Shaping a minibinder against an antibiotic biosynthesis monooxygenase

The target was an antibiotic biosynthesis monooxygenase from Alphaproteobacteria, or possibly one domain of it. Its site consisted of two helical stretches and the loops beside them.

Target sequence: MTQKQIQLTGAMICTTERLAEVRAALPEHIRLTRLEPGCLKFDVVERDGGRFEVDELFSDRAAFDAHQARGAASDWARVTAGLPREYEISEV

The starting minibinder had 91 residues: SNMREFVIRHLEAFRAILRALEEMFEEGVDREEVRERAEVMYEDQVGFMDSYLGRLEASGREEARRVVELYRERYEELKREFEELLRRLSQ

Here is the predicted structure of the unmutated complex.
Amino acid sequence: MTQKQIQLTGAMICTTERLAEVRAALPEHIRLTRLEPGCLKFDVVERDGGRFEVDELFSDRAAFDAHQARGAASDWARVTAGLPREYEISEV
Amino acid sequence: SNMREFVIRHLEAFRAILRALEEMFEEGVDREEVRERAEVMYEDQVGFMDSYLGRLEASGREEARRVVELYRERYEELKREFEELLRRLSQ
């Protein structure tokens, strides 16, 4: 039996002062995440007001947890520290 | 402690990444694709862990020294397993 996939959707809200640094770091974060084993989809779209909308899909809970741990230890975590997030996680 | 929990979670993530790559290889995913992912993930994970554990050792803090003592060998074992996978992918 295959494991349930894990989806994360939502947004991160970036202040004007930090937009330049977040925009600069985002491409490498996306590149590395898409190379993680078990990452099936990782899309980020910037909207007005510094809203970065995310749509992520992982093959199982282990892949999702590995992504969260890798992210927490990354330059991306440093660059985005303290920015509010509105995420919903579900099994699909 | 937060420091200990952080190391444990990262080691679990490191192991999960290794296992997923091994499964891809065993299931016949293109060897070059597996190799590229493995090389990138190895550099990312090892670069972080070597730096983090080094900073804990250099800190002079007793709690940090204990965390390194508890987990260094386990980390080095995972690192060796990952390196073995990289060798197999290069053949």

On one side of the site, a target helix bearing L32, R34 and L35 ran into a loop from E36 to C39. On the other, D60 preceded a helix displaying several alanines and R70. From the binder's first helix, A13 and I17 lay against target A66, while I17, A20 and L21 met target P37. The second helix brought R37, V40 and M41 to target L35, D44 to R70, and F48 to A73.

Every structure and outcome described here was computed, and none was measured in a laboratory. Each variant was made from the best design so far, the incumbent, and compared with it. Changes always refer to binder residues.

We begin with R37H, in the second helix. The arginine hydrogen-bonded to the backbone of target R34, L35 and E36, and also leaned on L35. This variant ranked far worse, and no reliable bound arrangement emerged. The end of a helix exposes carbonyl oxygens that suit arginine's several hydrogen-bond donors, and histidine was probably too short to serve them.

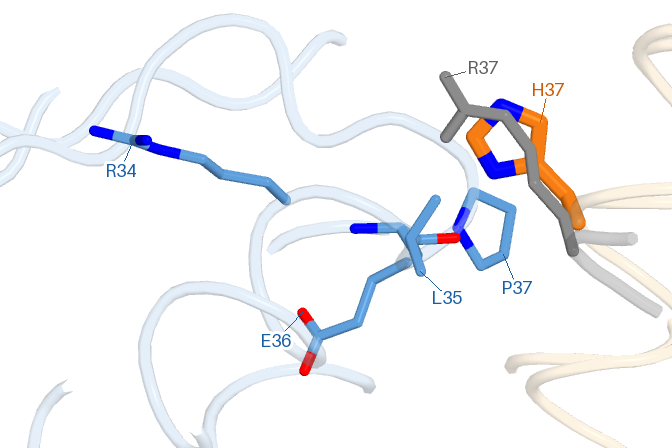
R37H beside target R34, L35, E36 and P37, with the old side chain gray, the new one orange and the target's residues blue. Only one of the repeated predictions is pictured each time, with dashes for its possible hydrogen bonds; the description keeps to bonds found in a majority of the models.

M24V changed a methionine in the first helix that only grazed target P37. The predicted effect was strongly negative, and the binder could not be placed with confidence. So faint a contact hardly explained this, although valine's shorter reach and lower preference for helices may have mattered.

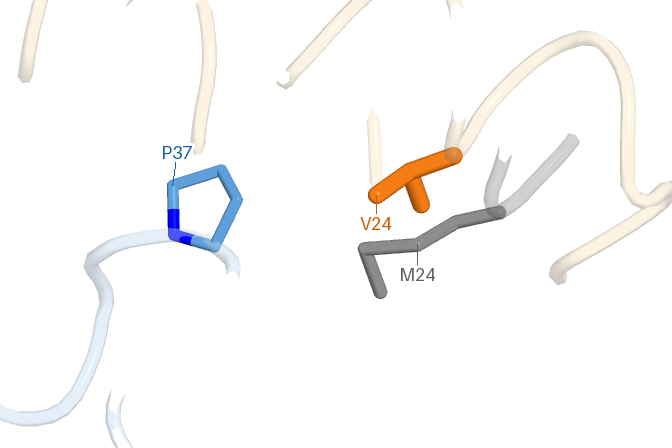
M24V near target P37.

Next came D44T, in the second helix, where the aspartate rested against target R70 and formed a salt bridge with it. The modelled interface deteriorated. Threonine touched target L32 instead, which apparently did not compensate for losing the charge pair.

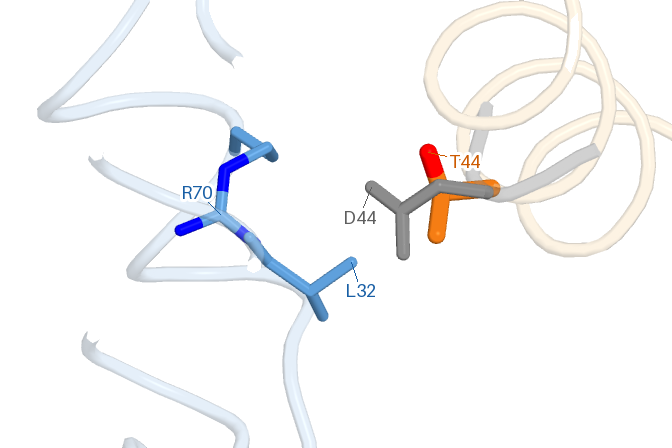
D44T with target L32 and R70.

M41F put an aromatic ring in place of a second-helix methionine that lay across target L35, E36 and P37. It was inferior by the score. Phenylalanine kept L35 and E36 but lost P37. Elsewhere, binder A13 left target A66, R37 lost its bond to the R34 backbone, and D44 no longer packed against R70. The rigid ring may have nudged the binder out of a fit that flexible methionine allowed.

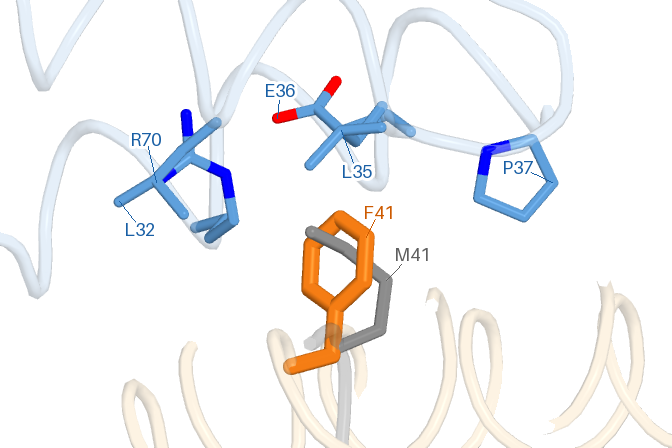
M41F among target L32, L35, E36, P37 and R70.

F14Y added a hydroxyl to a first-helix residue with no consistent target contact. The variant ranked better and became the incumbent. Tyrosine just brushed target R70. A polar tip might suit the neighborhood of that charged side chain, but the contact was too slight to establish a reason.

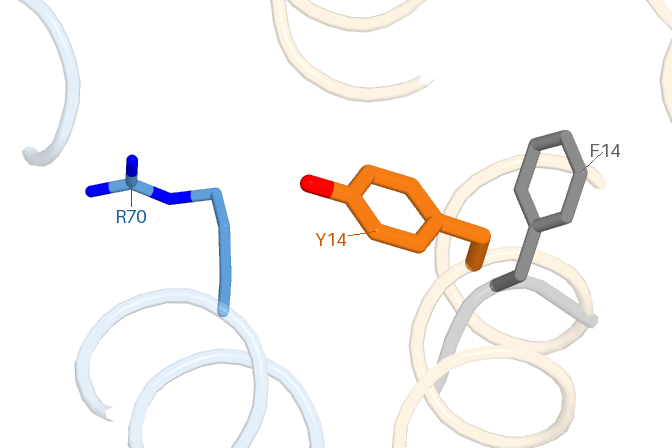
F14Y near target R70.

With Y14 in place, D44S shortened and neutralized the binder's salt-bridge partner for target R70. The change was predicted to be damaging. Serine scarcely reached R70, and although binder Y14 now packed against that arginine, R37 lost its bond to the target R34 backbone. As with threonine, the missing negative charge was the likely cause.

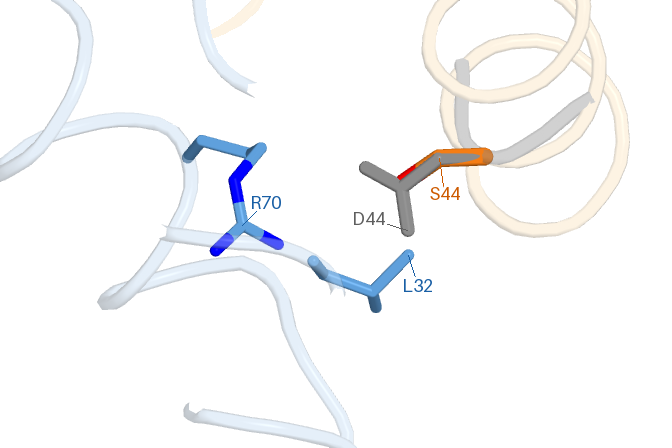
D44S with target L32 and R70.

V40E introduced an acid in the second helix, where valine sat against target L35. This one ranked far worse, leaving no dependable model of the complex. Pressing a carboxylate against leucine would presumably strip it of water without supplying a polar partner.

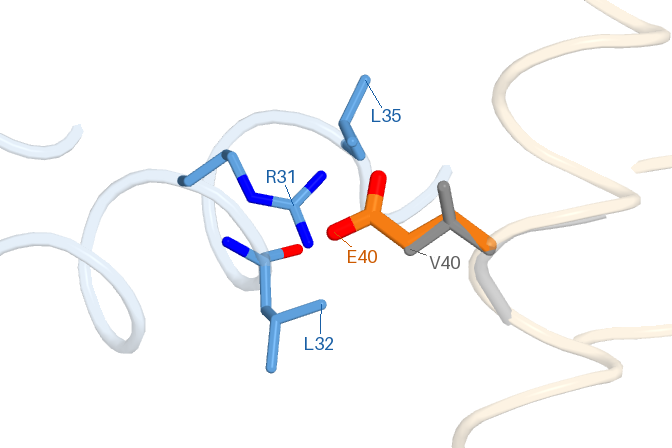
V40E, laid onto the earlier design's pose, with target R31, L32 and L35.

R37K+M41L altered two residues a helical turn apart. The arginine bonded to the backbone of target R34, L35 and E36, and the methionine in this incumbent touched L35 and E36. Together the changes had a negative predicted effect. Lysine still lay against L35 but kept only the bond to that residue's backbone, while leucine retained only E36. Binder D44 gained target L32, and I17 lost P37. Both fewer hydrogen bonds and reduced packing could have contributed, and their shares could not be separated.

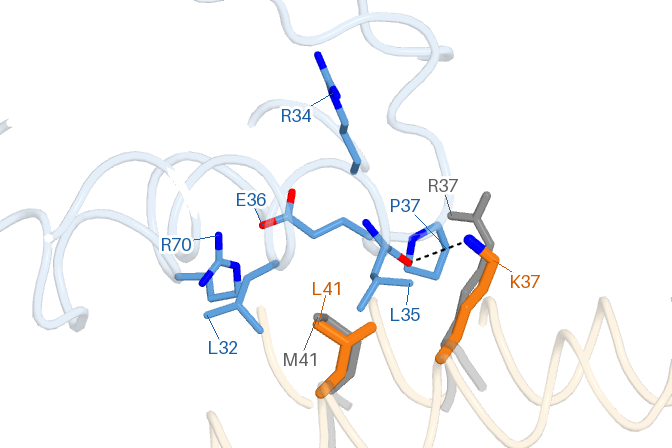
R37K+M41L with target L32, R34, L35, E36, P37 and R70.

Further along the second helix, S51L enlarged a serine that had no regular contact with the target. The variant was markedly inferior by the score. Leucine made no regular contact either, and the one difference noted was a new contact between binder M41 and target L32. The contacts left this result unexplained.

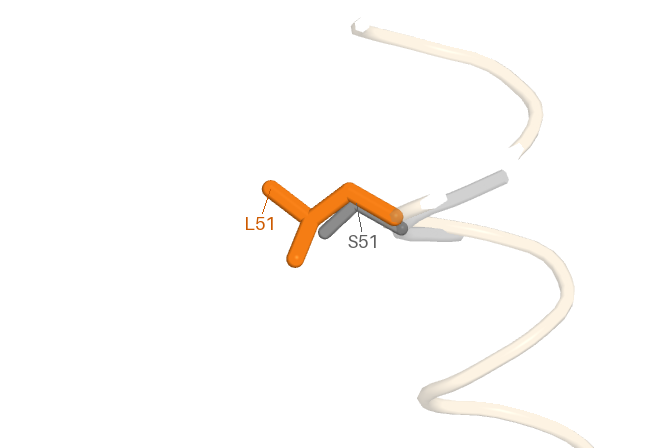
S51L, with no target residue close enough to be drawn.

Back in the first helix, A20V added two methyl groups to an alanine resting on target P37. The modelled interface improved, and this variant took over as incumbent. Valine kept P37 and also reached A62 and A63, suggesting that it filled a small nonpolar gap between the target's loop and helix.

The surrounding contacts shifted too. Binder A16 met target A66, and R37 exchanged its backbone bond to L35 for one to C39. Binder F6 lost target A73, M41 lost L35, and E23 came close to the similarly charged D60, so the gain came despite some apparent costs.

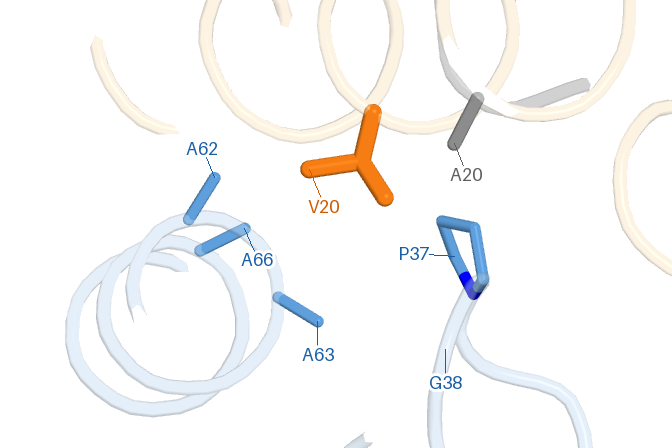
A20V among target P37, G38, A62, A63 and A66.

On the incumbent carrying Y14 and V20, R37Q replaced an arginine that now bonded to the backbone of target R34, E36 and C39 and lay against L35 and E36. The predicted effect was severely negative. Glutamine retained only the packing against L35, and binder M41 lost target P37 and R70. A shorter, neutral amide seemed unable to reproduce the arginine's network.

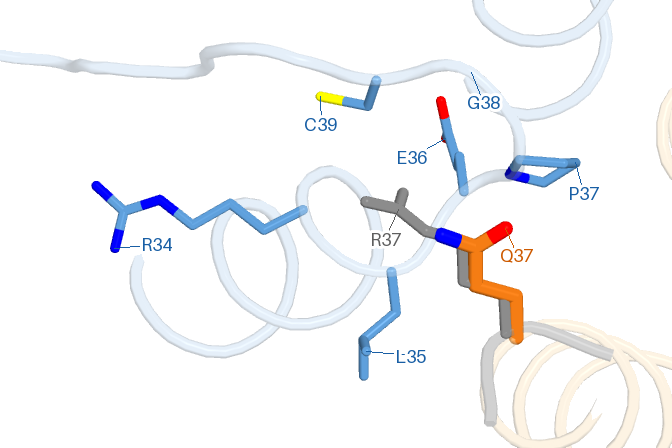
R37Q beside target R34, L35, E36, P37, G38 and C39.

R37F offered a hydrophobic ring at the same position, in place of those three backbone bonds and the packing on target L35 and E36. It ranked far worse, with no trustworthy placement of the binder. Phenylalanine has no side-chain hydrogen-bond donor, which reinforced the inference that bulk alone was insufficient here.

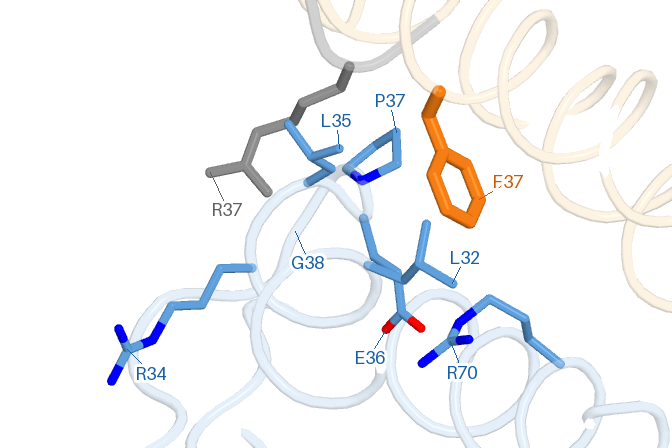
R37F with target L32, R34, L35, E36, P37, G38 and R70.

M24V then returned in the newer background, where the methionine packed properly against target P37. It was predicted to be highly damaging, and again the bound arrangement was uncertain. Lost reach toward the proline was plausible, but the same result had appeared when that contact was faint, so methionine may also have supported the binder's own structure.

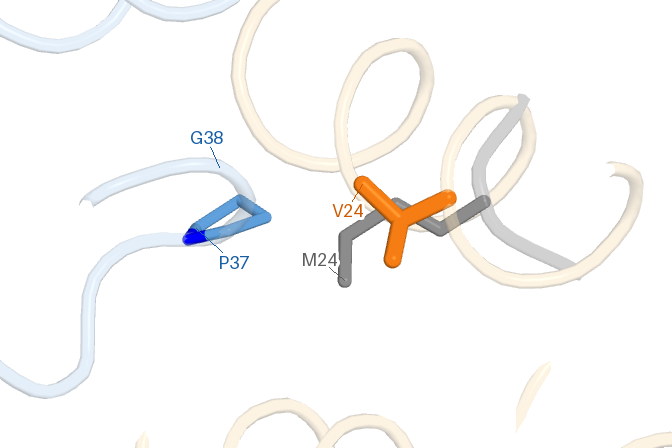
M24V, laid onto the earlier design's pose, near target P37 and G38.

D44M substituted a long nonpolar chain for the aspartate, which by now touched target L32 as well as pairing with R70. The variant ranked far below the incumbent and gave no convincing complex. Methionine might have seemed a match for the leucine, but all three replacements at this position lacked the negative charge, and all fared worse.

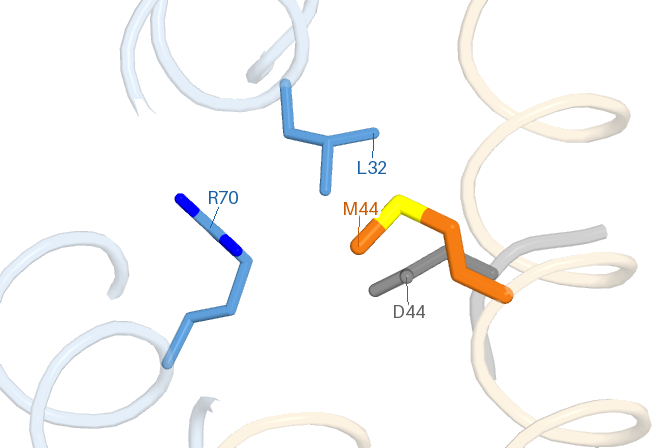
D44M with target L32 and R70.

H10A+Q45V made one change in each helix. The histidine lay against target A73 and hydrogen-bonded to its backbone, whereas the glutamine had no stable target contact. The modelled interface deteriorated sharply. Neither new residue engaged the target consistently. Binder F6 and F48 settled against A73, while R37 lost its bond to target C39 and M41 lost R70. Removing the histidine may have let the binder shift, but valine could also have disturbed the second helix, and neither change was tested alone.

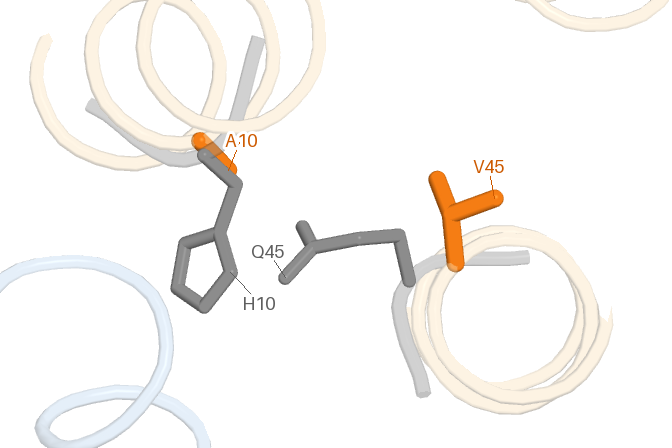
H10A+Q45V, with the old binder laid onto the new pose and no target residue close enough to be drawn.

E36L+G47A fell entirely within the second helix. The binder's glutamate lay against target L35, and the glycine made no lasting target contact. The pair was predicted to be advantageous and was carried forward. Leucine kept the contact with L35, while alanine likewise stayed off the target. Leucine probably made a better nonpolar neighbor, and alanine generally stabilizes a helix relative to glycine, but either or both could have produced the gain.

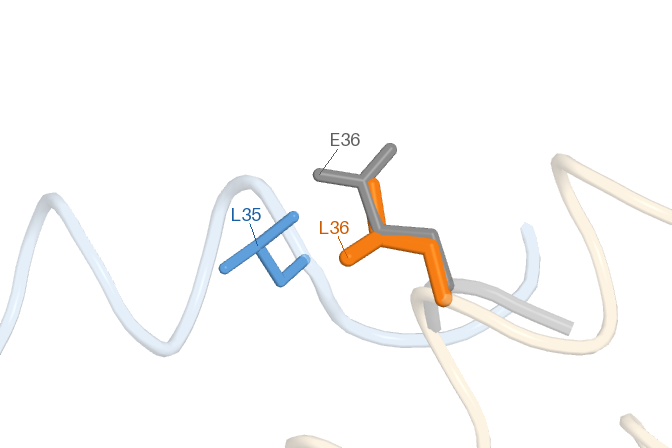
E36L beside target L35.

V20Y placed a large aromatic side chain where the binder's valine touched target P37, A62 and A63. It was far inferior by the score. Tyrosine kept P37 and A63 and formed a hydrogen bond to D60, but lost A62. Binder R9 left target A72 and A73, A13 moved from A69 to A66, F6 gained A73, and R37 regained a bond to the L35 backbone. A gap that suited valine better than alanine was probably too small for tyrosine, forcing the first helix to shift.

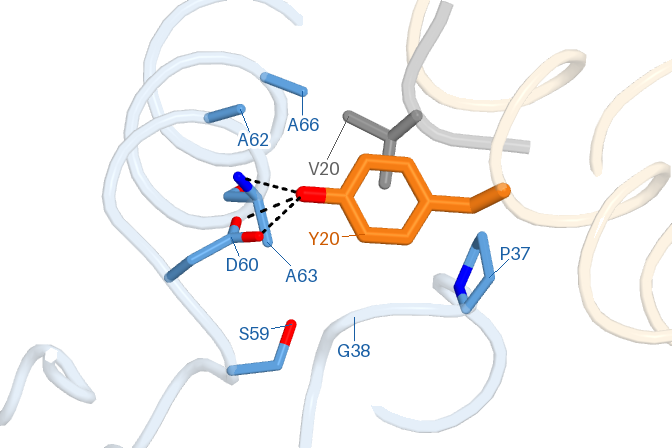
V20Y among target P37, G38, S59, D60, A62, A63 and A66.

The best design overall was therefore F14Y+A20V+E36L+G47A. It ranked far better than the start, and its interface was predicted with confidence.

Final sequence: SNMREFVIRHLEAYRAILRVLEEMFEEGVDREEVRLRAEVMYEDQVAFMDSYLGRLEASGREEARRVVELYRERYEELKREFEELLRRLSQ

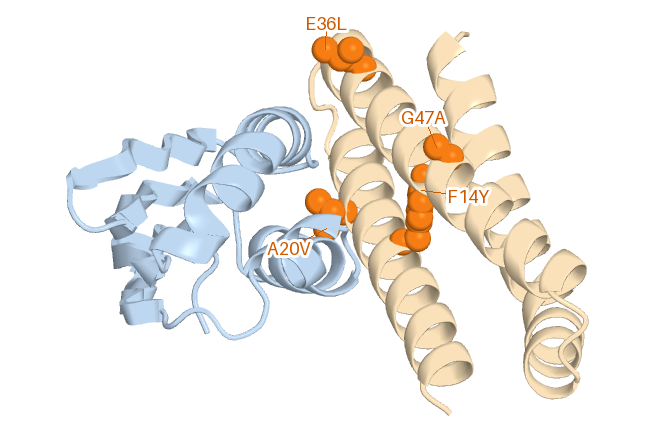
The whole final complex, with the target pale blue, the binder pale orange and the side chains that differ from the start shown as orange spheres.

What, then, did this target want? In the binder's second helix, the predictions favored arginine at 37, bonding to the backbone of target R34, E36 and C39, and a negative charge at 44, where aspartate paired with R70. They favored nonpolar cover for target L35, supplied by V40 and L36, although L36 was only tested together with A47. Flexible methionine was preferred at 41, where it spanned target L32, E36, P37 and R70.

In the first helix, the predictions favored a compact hydrophobic residue at 20, with valine fitting between target P37, A62 and A63, and methionine over valine at 24. Binder I17 and L21 completed the cluster around P37, while R9, H10, A13, A16 and I17 covered the target's alanines from A66 to A73. Of these, only H10 was varied, and only in a pair. Tyrosine was preferred at 14, despite making no firm target contact in the final model.

The predictions argued against replacing R37, even with lysine in the one pairing tried, and against neutralizing position 44, putting an acid at 40, or placing aromatic rings at 20 or 41. They also disfavored leucine at 51, a reminder that a position away from the target was not necessarily free to change.